Engineer: The site on this polyketide cyclase from Pseudomonadota mixes aromatic rings with charged side chains and exposed loop backbone. How does a nanobody cover the greasy parts without leaving polar groups unpaired?

The target is: MERFALARVALTAQTLQSRLGIAVLADCCASIDRVLWHDGAEGEIYCLWGQFLVRRACLRGGVRFALPECPNALAWTLTETADGGAVMIHCTIARVDPEPEFVESIETFVEDWRIGLERCFG

The starting nanobody, numbered sequentially rather than by an antibody scheme, is: QVQLQESGGGLVQPGGSLRLSCAASGFTFEIISSNWVRQAPGEGREWVSSINEKSGRTYYADSVKGRFTIARDNVKNTLYLLMDSLKSDDTAVYYCARTYTLDSRSGSFAKSWGQGTQVTVSS

Predicted complex (target, then binder):
């Protein structure tokens, strides 16, 4: 399953990679309540699903975050768009047909990212 | 559905101690994380402590570090918060929150909250 959103902020891949570290996750997404600790590539967060280890990697076009302890392999990317006017938010889980309440929580998470990027960088 | 019930709150003097308990029942699968959150009058919810159920690692807010201890008893399905050296700033309603799987095949998460227990620190 996957969900997409566009945040209307003009950010480059370089800016996403330099400014969107684990330390700022709680500031940029309301679904993430607190960063418990971080060391650049890894950390732990308290979010709407509870407490999880989070891993961060740079990729061409932006950054990727993943929850390696999540049984659904939840991950999301924040990438520049071709026209440079927006940031693409892409969230994936390794399930075809999740329960409606879980789908709703994923949609909330993605929308909170959209709003949060526009607030933090808009 | 997981049902959570907190107990152990009350009125204590500054420097006192309390142990909060959170009994869990009705879960269908594995608990993933366990957490304590508090809300003081007129304030938003403040994260207090977490335990990662897989690793057993514990985490604390800076305001309680060294004074509070989160612990669990998985045989009894009970989460604890041991509170020492209590201060007036610790006055709040304390909630437990636990994240668990709904079904091992689906892997979907659910989060349950208790009703809260009042802690009041006053002379």
């Amino acid at each position: 399953m996957e969900r997409f959103a566009l945040a209307r902020v003009a950010l480059t891949a370089q800016t996403l990679q330099s400014r969107l570290g684990i330390a700022v996750l709680a500031d940029c997404c309301a679904s993430i309540d607190r960063v418990l600790w971080h060391d650049g590539a890894e950390g732990e967060i308290y979010c709407l699903w509870g407490q999880f280890l989070v891993r961060r990697a740079c990729l061409r076009g932006g950054v990727r975050f993943a929850l390696p302890e999540c049984p659904n392999a939840l991950a999301w990317t924040l990438t520049e768009t071709a026209d440079g006017g927006a940031v693409m938010i892409h969230c994936t889980i390794a399930r075809v047909d999740p329960e409606p309440e879980f789908v709703e929580s994923i949609e909330t998470f993605v929308e909170d990212w959209r709003i949060g990027l526009e607030r933090c960088f808009g | 559905q997981v049902q959570l019930q907190e107990s152990g709150g009350g009125l204590v003097q500054p420097g006192g101690s309390l142990r909060l308990s959170c009994a869990a029942s009705g879960f269908t699968f594995e608990i993933i994380s366990s957490n304590w959150v508090r809300q003081a009058p007129g304030e938003g919810r403040e994260w207090v402590s977490s335990i990662n159920e897989k690793s057993g690692r514990t985490y604390y807010a800076d305001s309680v570090k060294g004074r509070f201890t989160i612990a669990r008893d998985n045989v009894k399905n009970t989460l604890y918060l041991l509170m020492d050296s209590l201060k007036s700033d610790d006055t709040a309603v304390y909630y437990c929150a636990r994240t668990y799987t709904l079904d091992s095949r689906s892997g979907s998460f659910a989060k349950s909250w208790g009703q809260g227990t009042q802690v009041t620190v006053s002379s």

Analyst: Every structure and binding outcome here is a computational estimate, not a measurement.

Engineer: What does R57K+S106Y, in CDR2 and CDR3, do?

Analyst: Predicted binding is much weaker. Originally, binder Arg57 grazes target Trp37 and Glu44, while the Ser106 backbone hydrogen-bonds to target Arg95. The mutant has no reliable pose. Tyrosine may crowd the loop, but either substitution could be responsible.

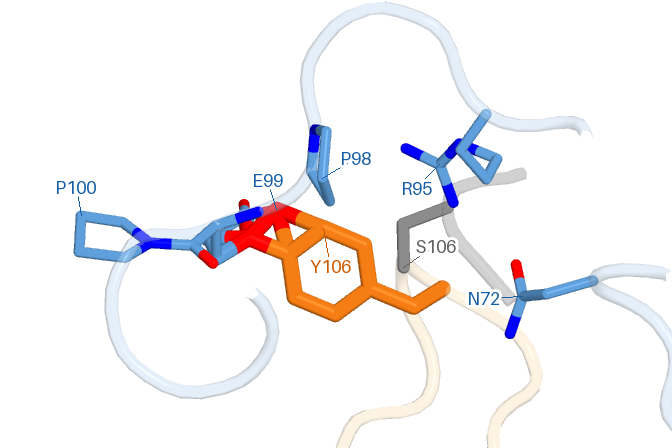
S106Y near target Asn72, Arg95 and Glu99, with the old side chain gray, the new one orange and target residues blue. Dashes in these pictures mark polar contacts in a single prediction; some don't hold up in repeat predictions, and the text doesn't count them.

Engineer: And L102I, in CDR3?

Analyst: It weakens predicted binding. Binder Leu102 has no stable target contact and the mutant's placement is uncertain, so contacts don't explain this.

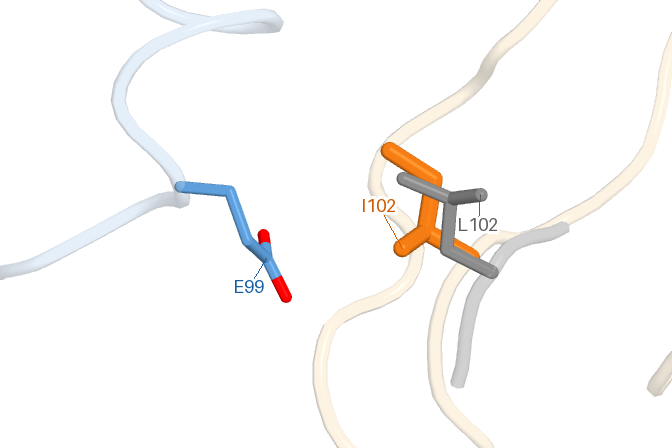
L102I beside target Glu99.

Engineer: How about S104D, in the same loop?

Analyst: Predicted binding is weaker. Binder Ser104 makes no consistent contact, and the mutant cannot be placed confidently. Added negative charge might suit this glutamate-rich site poorly.

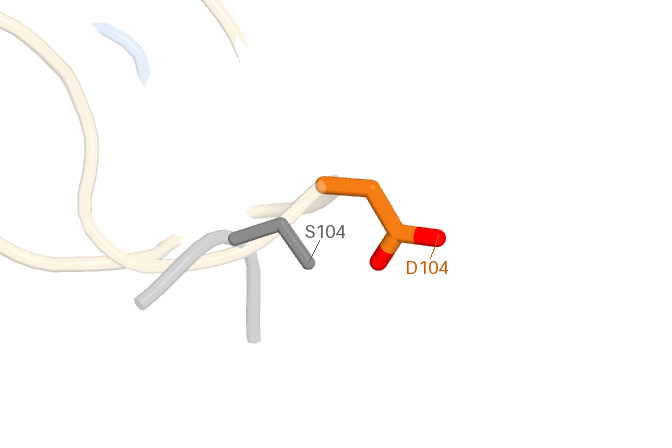
S104D, with no target residue close enough to draw.

Engineer: What happens with T99S+S108A, both in CDR3?

Analyst: Much weaker binding is predicted. Binder Thr99 rests against target Trp49 and hydrogen-bonds to its backbone; binder Ser108 bonds to target Arg95 and Glu99 and touches Phe102. No dependable pose emerges. Losing either threonine's methyl or the Ser108 hydroxyl could matter.

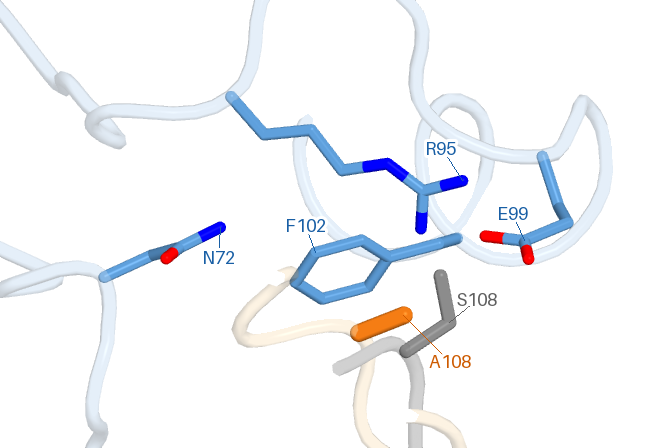
S108A among target Arg95, Glu99 and Phe102.

Engineer: And T101V+A110L, also in CDR3?

Analyst: Predicted binding is much stronger, and this mutant becomes the running best. Neither original residue holds a steady contact. Now Val101 brushes target Pro71, and Leu110 lies against target Glu101. The binder's Ser106 backbone also gains a hydrogen bond to target Asn72, and binder Lys111 meets target Trp49. Extra nonpolar surface probably improves the fit, since even glutamate offers a hydrocarbon stem, but neither substitution can take sole credit.

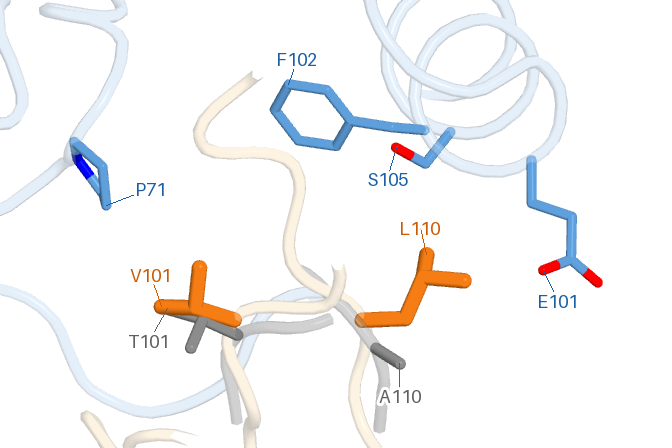
T101V+A110L with target Pro71, Glu101 and Phe102.

Engineer: Carrying both forward, what does S108I do?

Analyst: It makes predicted binding far weaker. In the running best, Ser108 hydrogen-bonds to the target's Glu99 backbone and nestles against Glu99 and Phe102. Isoleucine touches target Arg95 and Glu99 but has no hydroxyl for that bond, a likely cost. Binder Asn52 also loses its hold on target Gln51.

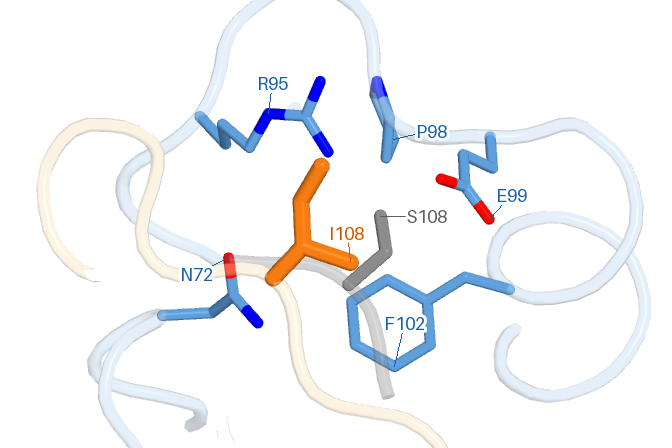
S108I beside target Arg95, Glu99 and Phe102.

Engineer: What of N35L+K111L, in CDR1 and CDR3?

Analyst: Binding is predicted to be much weaker. Binder Leu35 keeps asparagine's contact with target Tyr46. Binder Lys111 hydrogen-bonds to target Tyr46 and the Cys47 backbone, whereas leucine only leans on target Trp49 and Gly50. The bond from binder Asn52 to target Gln51 disappears too. Lost polar pairing plausibly outweighs contacts gained elsewhere, though the substitutions aren't separated.

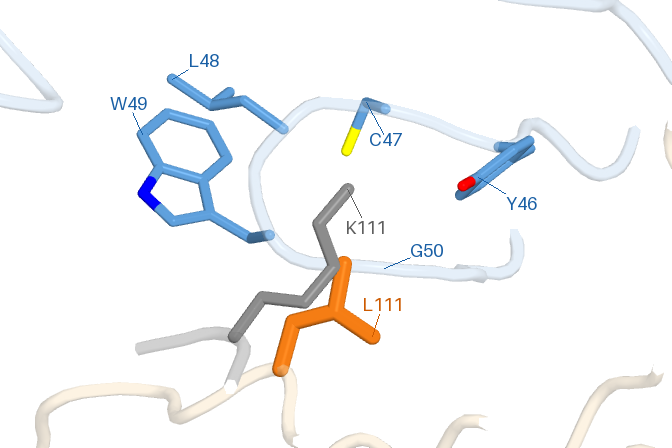
K111L along target Tyr46, Cys47, Trp49 and Gly50.

Engineer: And N52R+K111I, in CDR2 and CDR3?

Analyst: Predicted binding weakens sharply. Binder Asn52 hydrogen-bonds to target Glu44, Gln51 and Glu69. Arginine complements the acids but may be too long, while isoleucine cannot reproduce lysine's bonds. Without a trustworthy pose, both explanations remain inferences.

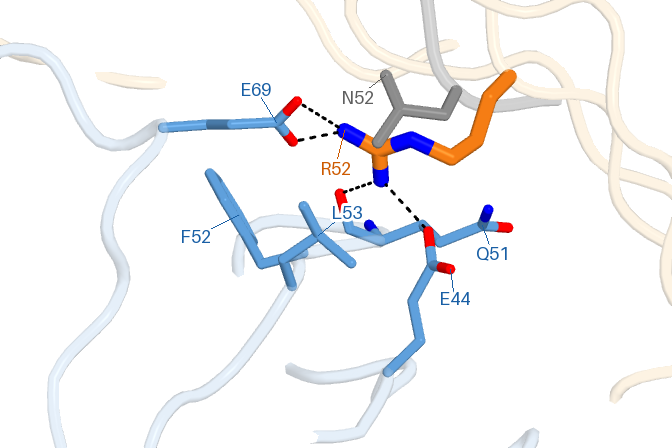
N52R near target Glu44, Gln51 and Glu69.

Engineer: How does D103S+L110A fare in CDR3?

Analyst: Its predicted binding is much weaker. Binder Asp103 sits near the like-charged target Glu99, so serine could ease repulsion, but alanine removes most of the side chain that meets target Glu101. The pose is unresolved, as is each substitution's share.

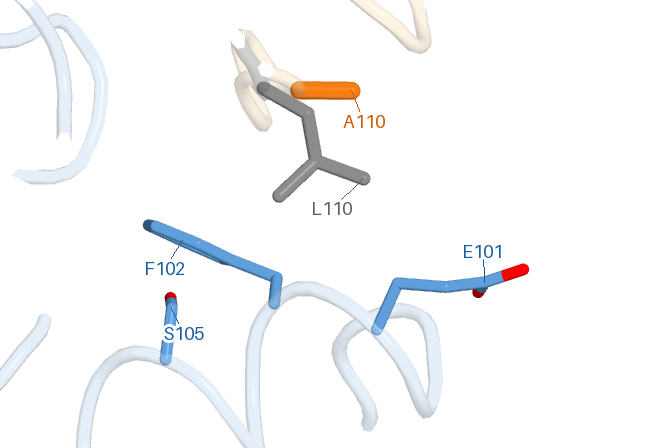
L110A with target Glu101, Phe102 and Ser105.

Engineer: What about S108M?

Analyst: Predicted binding is far weaker, with no convincing pose. Like isoleucine, methionine adds bulk and lacks the hydroxyl that bonds to target Glu99, suggesting this position needs something small and polar.

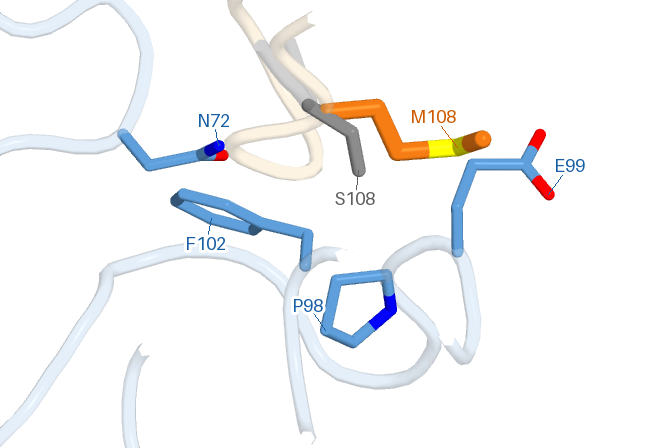
S108M laid onto the earlier design's pose, near target Glu99 and Phe102.

Engineer: And N35F+T99V, in CDR1 and CDR3?

Analyst: The pair greatly weakens predicted binding and leaves the placement unclear. Phenylalanine may crowd target Tyr46, where binder Asn35 rests. Valine keeps threonine's shape but lacks the hydroxyl for the target's Trp49 backbone. Either could hurt.

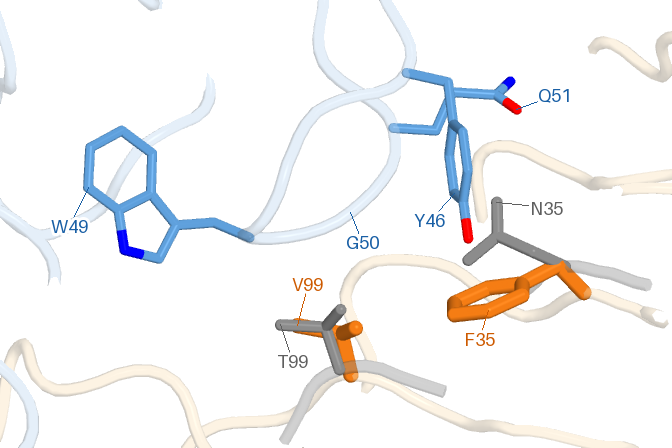
N35F+T99V beside target Tyr46, Trp49 and Gln51.

Engineer: What does V101L give?

Analyst: Much weaker predicted binding. Binder Val101 only skims target Pro71, and the mutant has no settled pose, so contacts explain little. Perhaps the loop needs a shorter, beta-branched residue here.

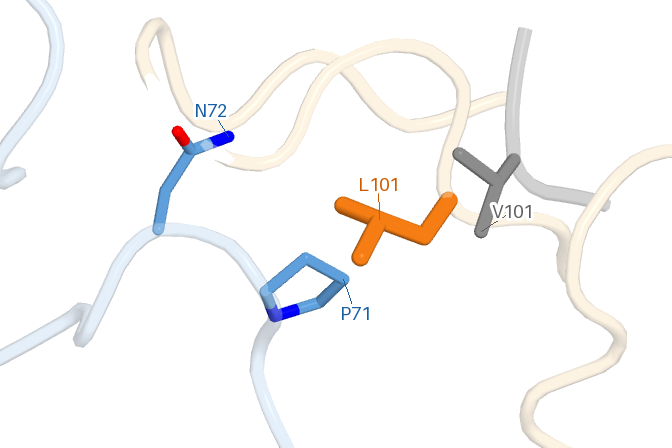
V101L laid onto the earlier design's pose, near target Pro71 and Asn72.

Engineer: And Y59W, in CDR2?

Analyst: Predicted binding is far weaker. Binder Tyr59 lies against target Leu36, Trp37 and Glu44, hydrogen-bonding to Trp37 and Glu44. The mutant's pose is uncertain, but a larger ring without the hydroxyl probably cannot do both jobs.

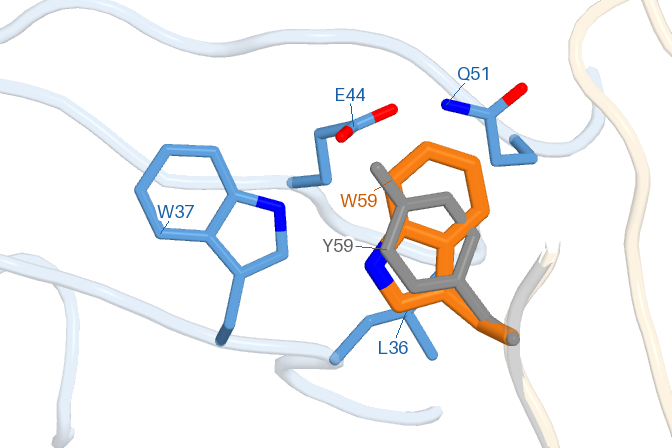
Y59W laid onto the earlier design's pose, beside target Leu36, Trp37 and Glu44.

Engineer: How about K54R+T99D, in CDR2 and CDR3?

Analyst: This mutant is predicted to bind much more weakly and cannot be reliably positioned. Binder Lys54 and Thr99 hydrogen-bond to the target backbone at Glu69 and Trp49, respectively. Arginine changes the donor geometry, and aspartate may bury a charge; their effects cannot be separated.

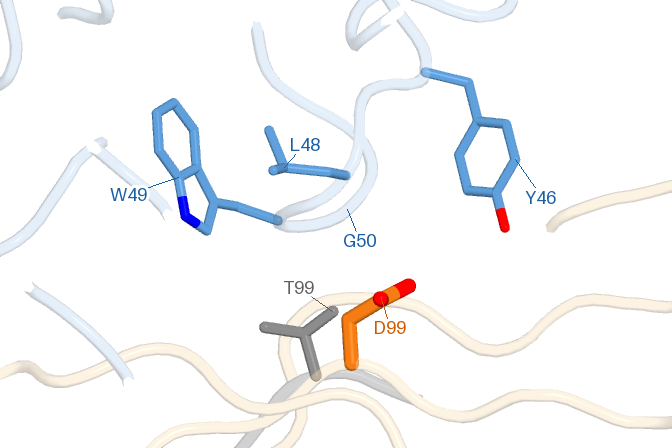
T99D near target Tyr46, Leu48 and Trp49.

Engineer: What happens with L110Q?

Analyst: Predicted binding becomes much weaker. Glutamine loses leucine's contact with target Glu101, and binder Lys111 loses its bond to the target's Cys47 backbone. This single substitution suggests that nonpolar bulk here matters and may steady its neighbor.

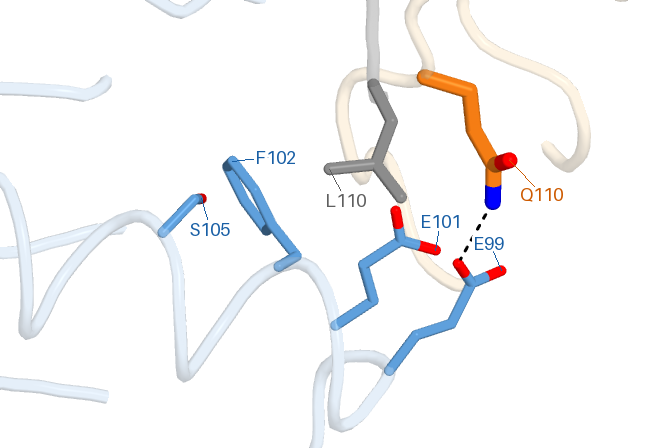
L110Q with target Glu99, Glu101 and Phe102.

Engineer: And F29G, in CDR1?

Analyst: Predicted binding is stronger, making this the running best. Neither phenylalanine nor glycine steadily contacts the target. Elsewhere, binder Leu102 gains contact with target Glu99, while binder Ser106 loses its backbone bond to target Asn72. The benefit seems indirect, perhaps through loop rearrangement.

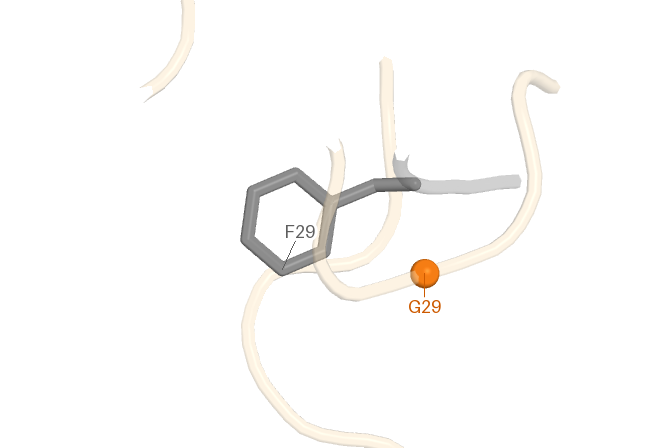
F29G, with no target residue near enough to draw.

Engineer: Which design is best overall?

Analyst: F29G+T101V+A110L, with a confidently modelled interface and much stronger predicted binding than the start. Its sequence is: QVQLQESGGGLVQPGGSLRLSCAASGFTGEIISSNWVRQAPGEGREWVSSINEKSGRTYYADSVKGRFTIARDNVKNTLYLLMDSLKSDDTAVYYCARTYVLDSRSGSFLKSWGQGTQVTVSS

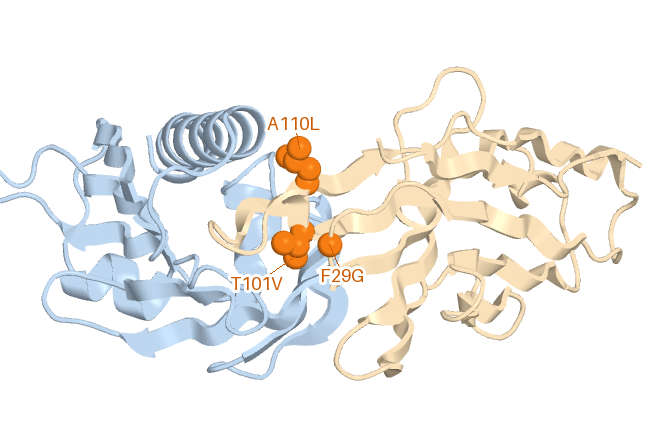
The whole final complex, with the target pale blue, the binder pale orange and side chains that differ from the start as orange spheres.

Engineer: So what does this target want from a binder?

Analyst: The predictions favor nonpolar cover for its aromatic patches. Binder Phe109 meets target Trp49, Phe52, Cys70, Pro71 and Phe102; binder Trp47 covers target Arg34, Leu36 and Tyr46; and binder Ile32 touches target Phe52, though no mutant tests these positions. They also favor leucine at binder position 110, alongside compact Val101, and glycine at 29.

Around that packing, they favor keeping the binder's hydrogen-bonding side chains: Asn52 for target Gln51 and Glu69, Tyr59 for target Glu44, Lys111 for target Tyr46 and the adjoining backbone, and the small hydroxyl-bearing Thr99 and Ser108 for the target backbone at Trp49 and Glu99. They argue against making those positions greasier or bulkier, and against assuming that a conservative CDR3 substitution is harmless just because the residue makes little contact.